# Fitting a minibinder to a lipocalin-like protein

Our target is a lipocalin-like domain-containing protein from Chryseobacterium. Its site is built mostly from strands and loops, with a mix of aromatic, aliphatic, polar and charged side chains.

Here is the target: MKKVCLSILTILLLTSCSNGDSETTEENKNQSQQFIGKWHRYKTIILNGKTDVPLNSYNHAKCEIEAIHELTSNSKYLLTNYVLNYSTNQCQQIGGVETYPYSYSSSTNILNIDGEKYYIKHSDSNELILQDYDYYDQNGDGTKDKKLDYYKK

And here is our starting minibinder, 88 residues long: MSEDIDVEEVLRLAYKRYGREPTRRTLRRMRNILRYIVKQFPEKQARELLESMDMEELYALLIVYESSKENNESIRKAIVEVLRKRLQ

This is the structural model for those sequences.
């Protein structure tokens, strides 16, 4: 009665995580769930790590922008890539859809895609900005630059 | 002589400029693109594709080429030349 009743009630409350999945999704929706969807990377900026002065800026080519970066509600990252077909002057899919797991930590605002960490710098319904997560230089002597990837719908 | 030396120097400069090695996902993507370029593109069209790539992509593509068994000198030279221009 004690263990079994507590376990069953706890499991039922936590397995109404099937129902609570909606509530959990709702709670995360206000903070960071806006990264869920299909995204197109259109720009990459490299900033000086100390001054934030831009070092490089890349406006991506049309067929690279065509690539679909999808973050799903079931924690999958799907990537579909394209290249220009010079005969048709149209973007042509290369390879199959790549699938990777992802996870998100609301406490650190870090998106982890297949072991590669990104700080979410901005996320709304129209734009997603990811910064590569730098591992710390423990000696404090180096200036690690910041890579920012800009995504739109 | 000079091509192998050029590749090592270009890789060193790319690492210095980019600040780290490319991600595993970028390397995988470039591996797929390399196979496509080598099998399908005339040299001119391959160069146009390379010129559309950013520095991380070119850096990753050169790493992938150097670790492959590909022996297409015109593609190898094109990758090196475009990446070197980015590093100026």
């Amino acid at each position: 009665m004690k263990k079994v009743c507590l376990s069953i009630l706890t499991i039922l409350l936590l397995t109404s995580c099937s129902n609570g999945d909606s509530e959990t999704t709702e709670e995360n929706k206000n903070q960071s769930q806006q990264f869920i969807g299909k995204w197109h990377r259109y720009k990459t900026i490299i900033l000086n790590g100390k001054t934030d002065v831009p070092l490089n800026s890349y406006n991506h080519a049309k067929c690279e922008i065509e690539a679909i970066h999808e973050l799903t509600s079931n924690s999958k990252y799907l990537l579909t890539n394209y290249v220009l077909n010079y005969s048709t002057n149209q973007c042509q899919q290369i390879g199959g859809v790549e699938t990777y797991p992802y996870s998100y930590s609301s406490s650190t605002n870090i998106l982890n895609i297949d072991g590669e960490k990104y700080y979410i710098k901005h996320s709304d319904s129209n734009e997603l900005i990811l910064q590569d997560y730098d591992y710390y230089d423990q000696n404090g002597d180096g200036t690690k630059d910041k890579k920012l990837d800009y995504y739109k719908k | 002589m000079s091509e192998d030396i050029d590749v090592e120097e270009v890789l060193r400069l790319a690492y210095k400029r980019y600040g780290r090695e490319p991600t595993r996902r970028t390397l995988r993507r470039m591996r797929n693109i390399l196979r496509y370029i080598v099998k399908q593109f005339p040299e001119k069209q391959a160069r146009e594709l390379l010129e559309s790539m950013d520095m991380e992509e070119l850096y990753a593509l050169l790493i992938v080429y150097e670790s492959s068994k590909e022996n297409n000198e015109s593609i190898r030279k094109a990758i090196v030349e475009v990446l070197r221009k980015r590093l100026q």

Each step mutates the working design, meaning the best binder so far. All structures and outcomes come from computation, and none from experiment.

## Helix 2 and the loop before helix 4

We begin in helix 2 with R28N, a predicted gain for binding. The arginine hydrogen-bonds to target Tyr100, while the asparagine only grazes target Glu98 and Tyr100. Nearby, however, binder Arg24 gains a salt bridge to target Asp114, so a shorter, neutral neighbour may help it settle. We carry R28N forward.

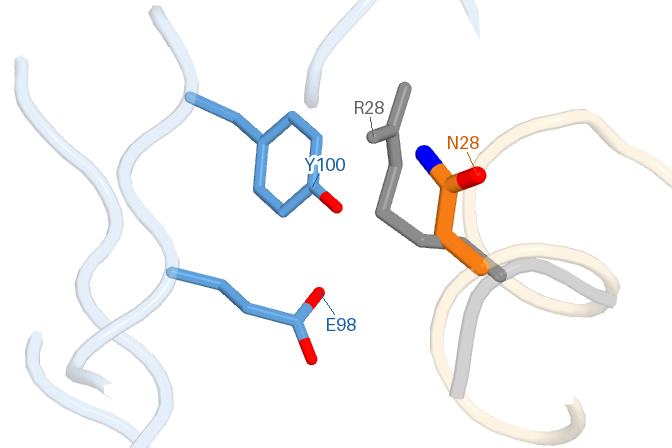
R28N beside target Glu98 and Tyr100, with the old side chain gray, the new one orange and target residues blue. Here and below, any dashes link polar atoms that lie close in one sampled model; a bond that most other predictions lack is treated as absent in the text.

Versus the working design, the R29N/D54Q variant is predicted to be an equally good binder. In helix 2, Asn29 removes a positive charge near target Arg41 but gives up close packing on target Asn81. In the loop, Gln54 reduces a salt bridge with target Lys147 to a hydrogen bond and leaves target Tyr58. The binder shifts, and the benefits and costs may cancel. We keep neither mutation.

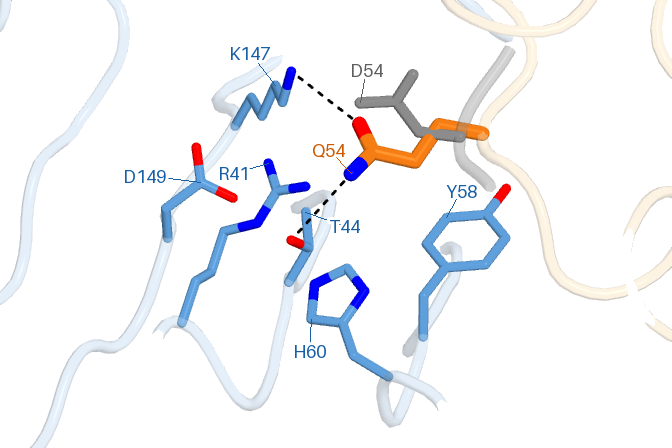
D54Q with target Arg41, Tyr58, His60 and Lys147.

## Along the helices

Grafting Y18F onto the working design leaves its modelled grip unchanged. Either ring rests against target Tyr136 from helix 1, suggesting that the hydroxyl adds little. Tyrosine stays.

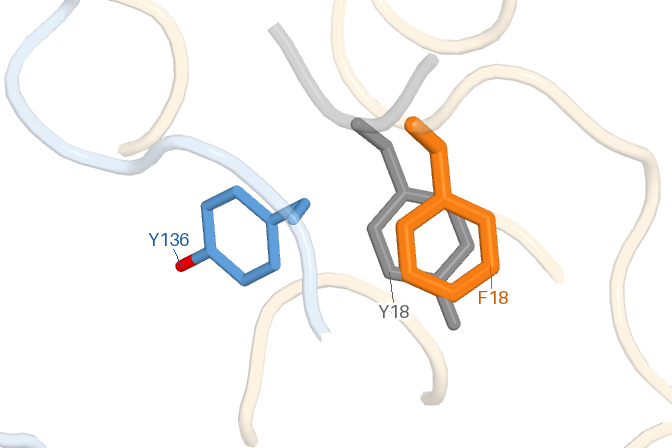
Y18F beside target Tyr136.

R24W, in helix 2, is a large predicted loss for binding. The arginine pairs with target Asp114, whereas the tryptophan variant cannot be placed reliably on the target. A bulky, neutral ring presumably suits this acidic spot poorly, though we have no new contacts to inspect. We keep arginine.

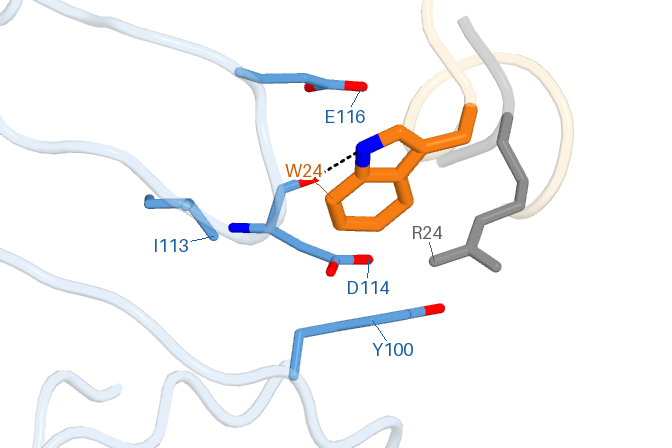
R24W with target Tyr100, Ile113, Asp114 and Glu116.

Compared with the working design, the L58V variant is expected to bind about equally well. Neither side chain makes lasting contact with the target from this helix 4 position, which may be why shortening it matters little. Leucine remains.

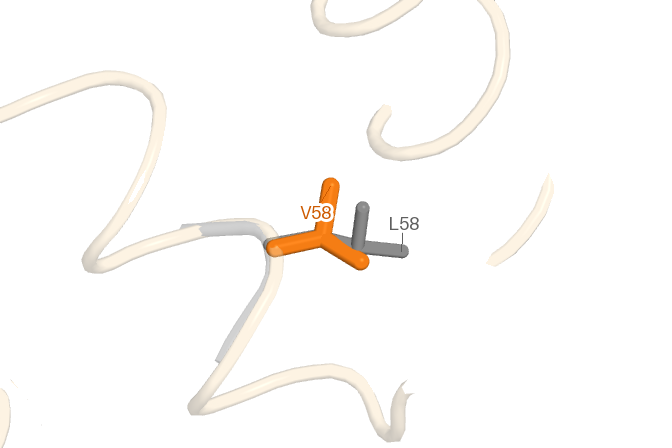
L58V, with no target residue near enough to draw.

Introducing Y36R into helix 2 loosens the predicted grip. The tyrosine lies against target Ile94, and with arginine no dependable bound arrangement emerges. A flexible, charged side chain is probably a poor substitute for a ring on this hydrophobic surface. We drop the mutation.

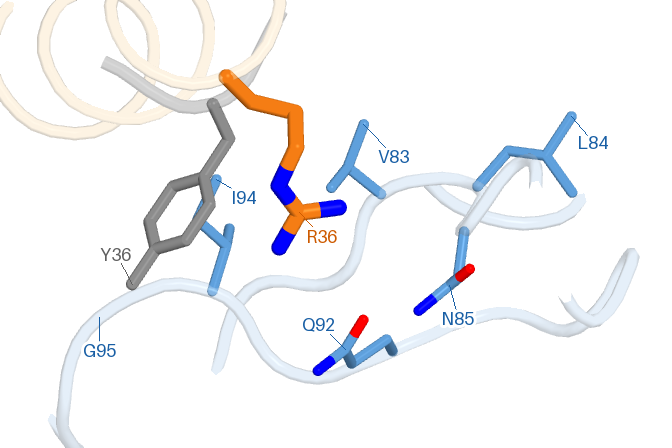
Y36R with target Val83, Gln92 and Ile94.

M55L, in helix 4, is computed to be binding-neutral. Both side chains touch target Tyr136, so one hydrophobic residue seems able to stand in for the other. Methionine stays.

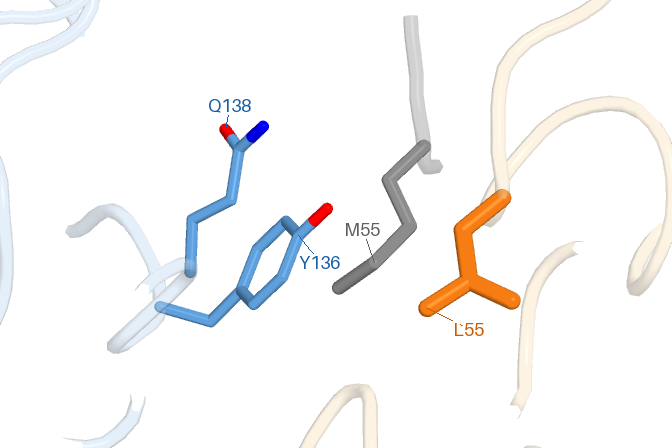
M55L beside target Tyr136 and Gln138.

## Around target Glu64 and the nearby strands

Versus the working design, the M53Y variant is predicted to be the stronger binder. This loop methionine only brushes target Tyr58, while tyrosine settles against target Glu64. Binder Tyr36 also gains packing and a hydrogen bond with target Gln92. The broader side chain may seat the loop better, with effects reaching helix 2. M53Y joins R28N.

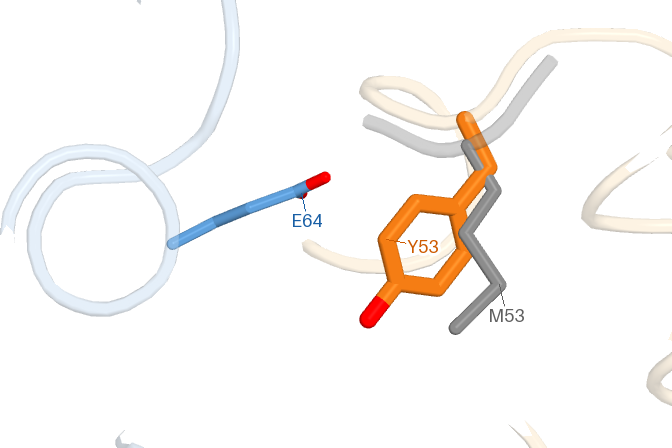
M53Y beside target Glu64.

Adding Y36F leaves the modelled grip about where it is. Phenylalanine loses the hydrogen bond to target Gln92, but still covers target Val83, Gln92 and Ile94 and also reaches Leu84 and Asn85. Together with the arginine result, this suggests that the ring matters more than its hydroxyl. We stay with tyrosine.

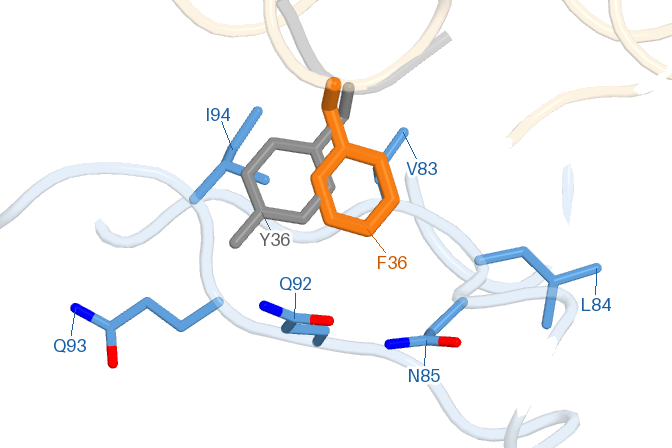
Y36F with target Val83, Leu84, Asn85, Gln92 and Ile94.

R29K/D54E is a large predicted gain for binding. Binder Arg29 sits near the like charge of target Arg41; lysine instead forms a salt bridge with target Glu64 while staying against target Asn81. In the loop, Glu54 retains the aspartate's contacts with target Tyr58 and Lys147. Being one carbon longer, it also reaches a salt bridge with target Arg41, hydrogen-bonds to Tyr58 and leans on target His60, although it comes near the negative charge of target Asp149.

Better charge pairing is the likely explanation, but this step cannot divide the credit. We carry both mutations forward.

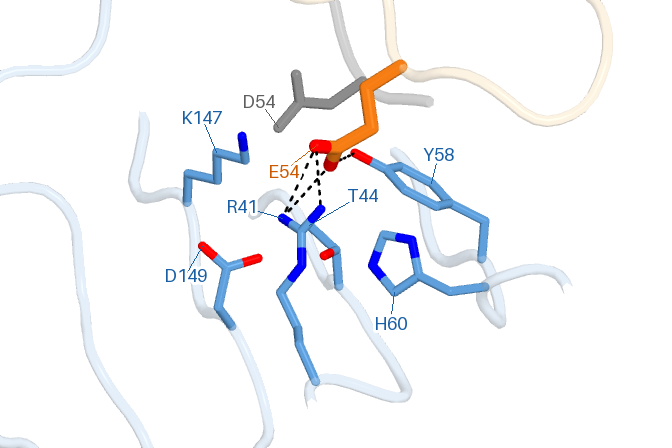
D54E with target Arg41, Tyr58, His60, Lys147 and Asp149.

## Where helix 1 turns into helix 2

Against the new working design, the R20K variant is expected to be an equally good binder. Either residue forms a salt bridge from this loop to target Glu116, so the chemistry hardly changes. Arginine stays.

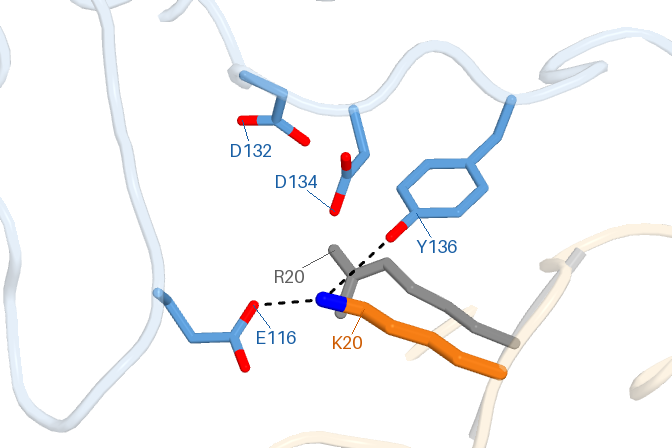
R20K with target Glu116, Asp132, Asp134 and Tyr136.

Grafting R25I onto helix 2 leaves the predicted grip unchanged. Arginine lies across target Tyr77, Leu79 and Tyr100 and hydrogen-bonds to target Tyr118. Isoleucine keeps Tyr77 and Tyr100 and adds target Asp114, while binder Asn32 gains a hydrogen bond to target Glu98. Packing on the rings may matter more here than charge. We retain arginine.

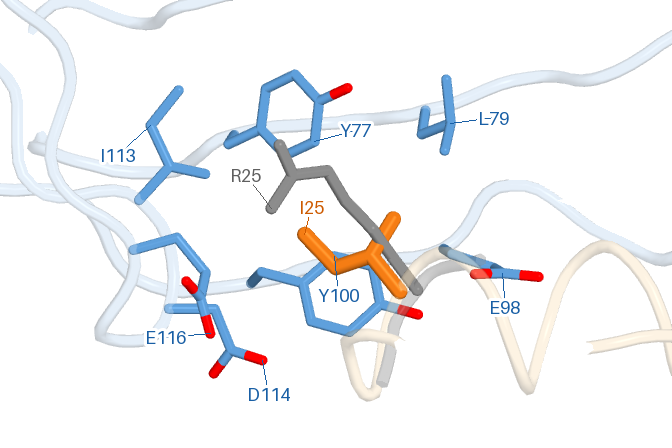
R25I with target Tyr77, Leu79, Tyr100 and Asp114.

R17K, in helix 1, is binding-neutral in the prediction. Arginine skims target Tyr136 and Gln138, and lysine skims those and Asp137. Such light contact probably offers little to gain or lose, and we leave the position alone.

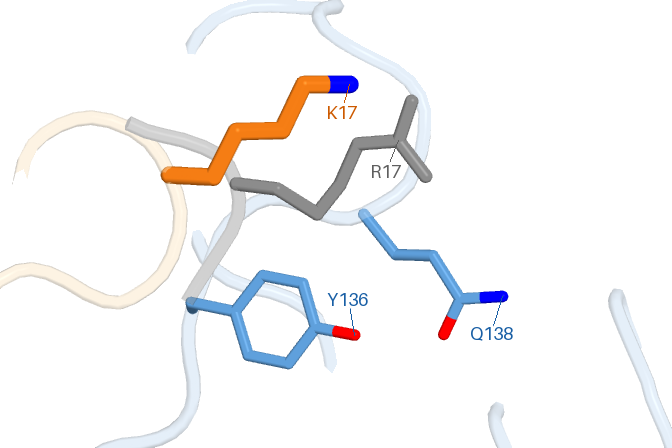
R17K beside target Tyr136 and Gln138.

## Facing target Glu64, Arg41 and Lys147

Versus the working design, the K29H variant is predicted to be a far weaker binder. Histidine stays against target Asn81 and even hydrogen-bonds to it, but the salt bridge to target Glu64 disappears, as does binder Tyr53's contact there. Shorter and mostly uncharged, histidine probably cannot replace that pairing. The earlier variant containing Asn29 has no such bridge to lose, which may explain its neutral result. We keep lysine.

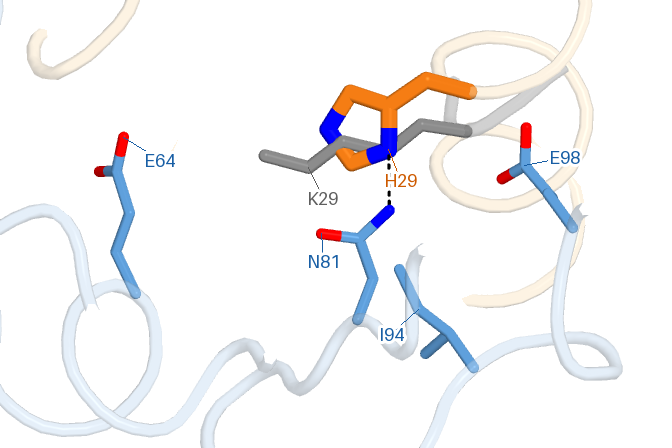
K29H with target Glu64, Asn81, Ile94 and Glu98.

Putting E54D into the working design loosens its modelled grip. Glutamate bridges to both target Arg41 and Lys147, whereas aspartate now scarcely reaches Arg41. A new salt bridge from binder Glu57 to target Arg41 apparently does not compensate. This reversal isolates position 54, showing that glutamate contributes when binder Lys29 is present, probably through its reach. Glutamate stays.

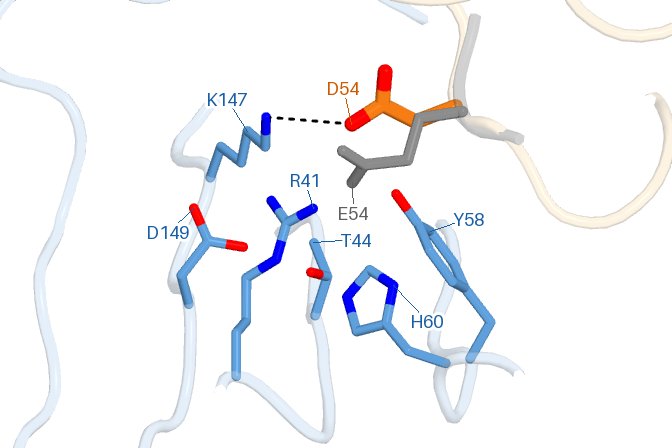
E54D with target Arg41, Tyr58, His60 and Lys147.

## Around target Glu116, Tyr100 and Tyr136

R20N is computed to be binding-neutral. The loop's salt bridge to target Glu116 goes, and asparagine finds no lasting partner. That bridge seems dispensable, although the contacts do not tell us why. We keep arginine.

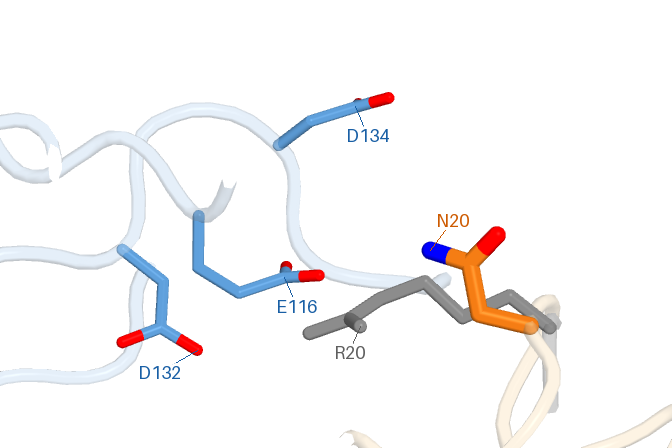
R20N with target Glu116, Asp132 and Asp134.

Compared with the working design, the R25I/M55F variant is expected to bind about as well. Ile25 again holds target Tyr77 and Tyr100, trading the arginine's contacts with target Leu79 and Tyr118 for Asp114. In helix 4, Met55 now has no consistent partner, and phenylalanine only grazes target Tyr136, apparently adding little. We take neither mutation.

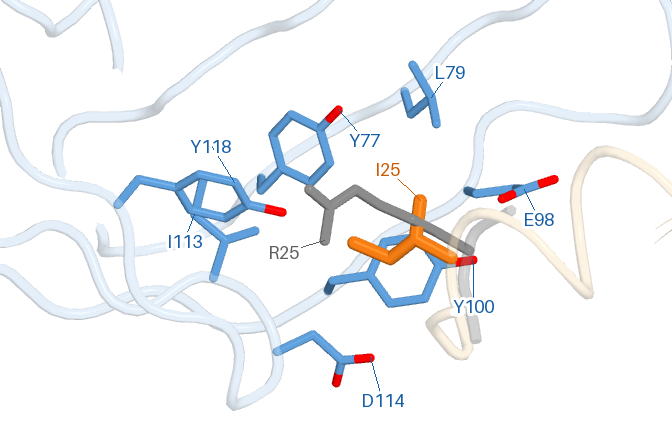
R25I with target Tyr77, Leu79, Tyr100, Asp114 and Tyr118.

## The whole interface

The best design overall carries R28N/R29K/M53Y/D54E and is predicted to bind far better than the starting design.

Here is its sequence: MSEDIDVEEVLRLAYKRYGREPTRRTLNKMRNILRYIVKQFPEKQARELLESYEMEELYALLIVYESSKENNESIRKAIVEVLRKRLQ

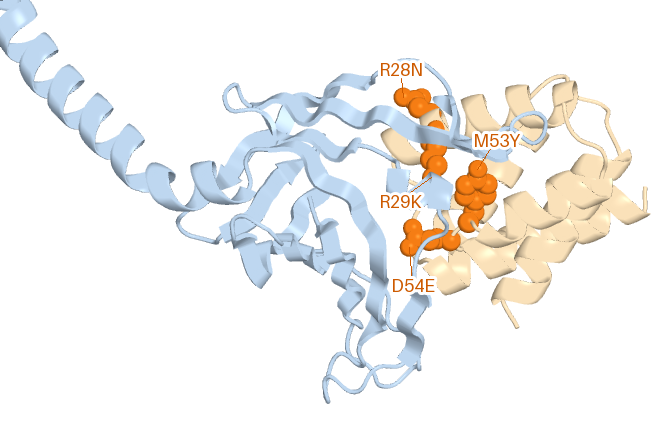
The final complex, with the target pale blue, the binder pale orange and side chains that differ from the start as orange spheres.

So what does this target want? The predictions favor complementary charges with the right reach: arginine at binder position 24 for target Asp114, lysine at 29 for target Glu64, and glutamate at 54 for target Arg41 and Lys147. They also favor an aromatic ring at binder position 36 over target Val83 and Ile94, tyrosine at 53 against target Glu64, and asparagine over arginine at 28. At binder position 25, either arginine or isoleucine can cover target Tyr77 and Tyr100.

Binder positions 17, 18, 20, 55 and 58 tolerate the substitutions tried. What the predictions advise against is tryptophan at 24, histidine at 29, arginine in place of the ring at 36, and shortening the glutamate at 54 to aspartate.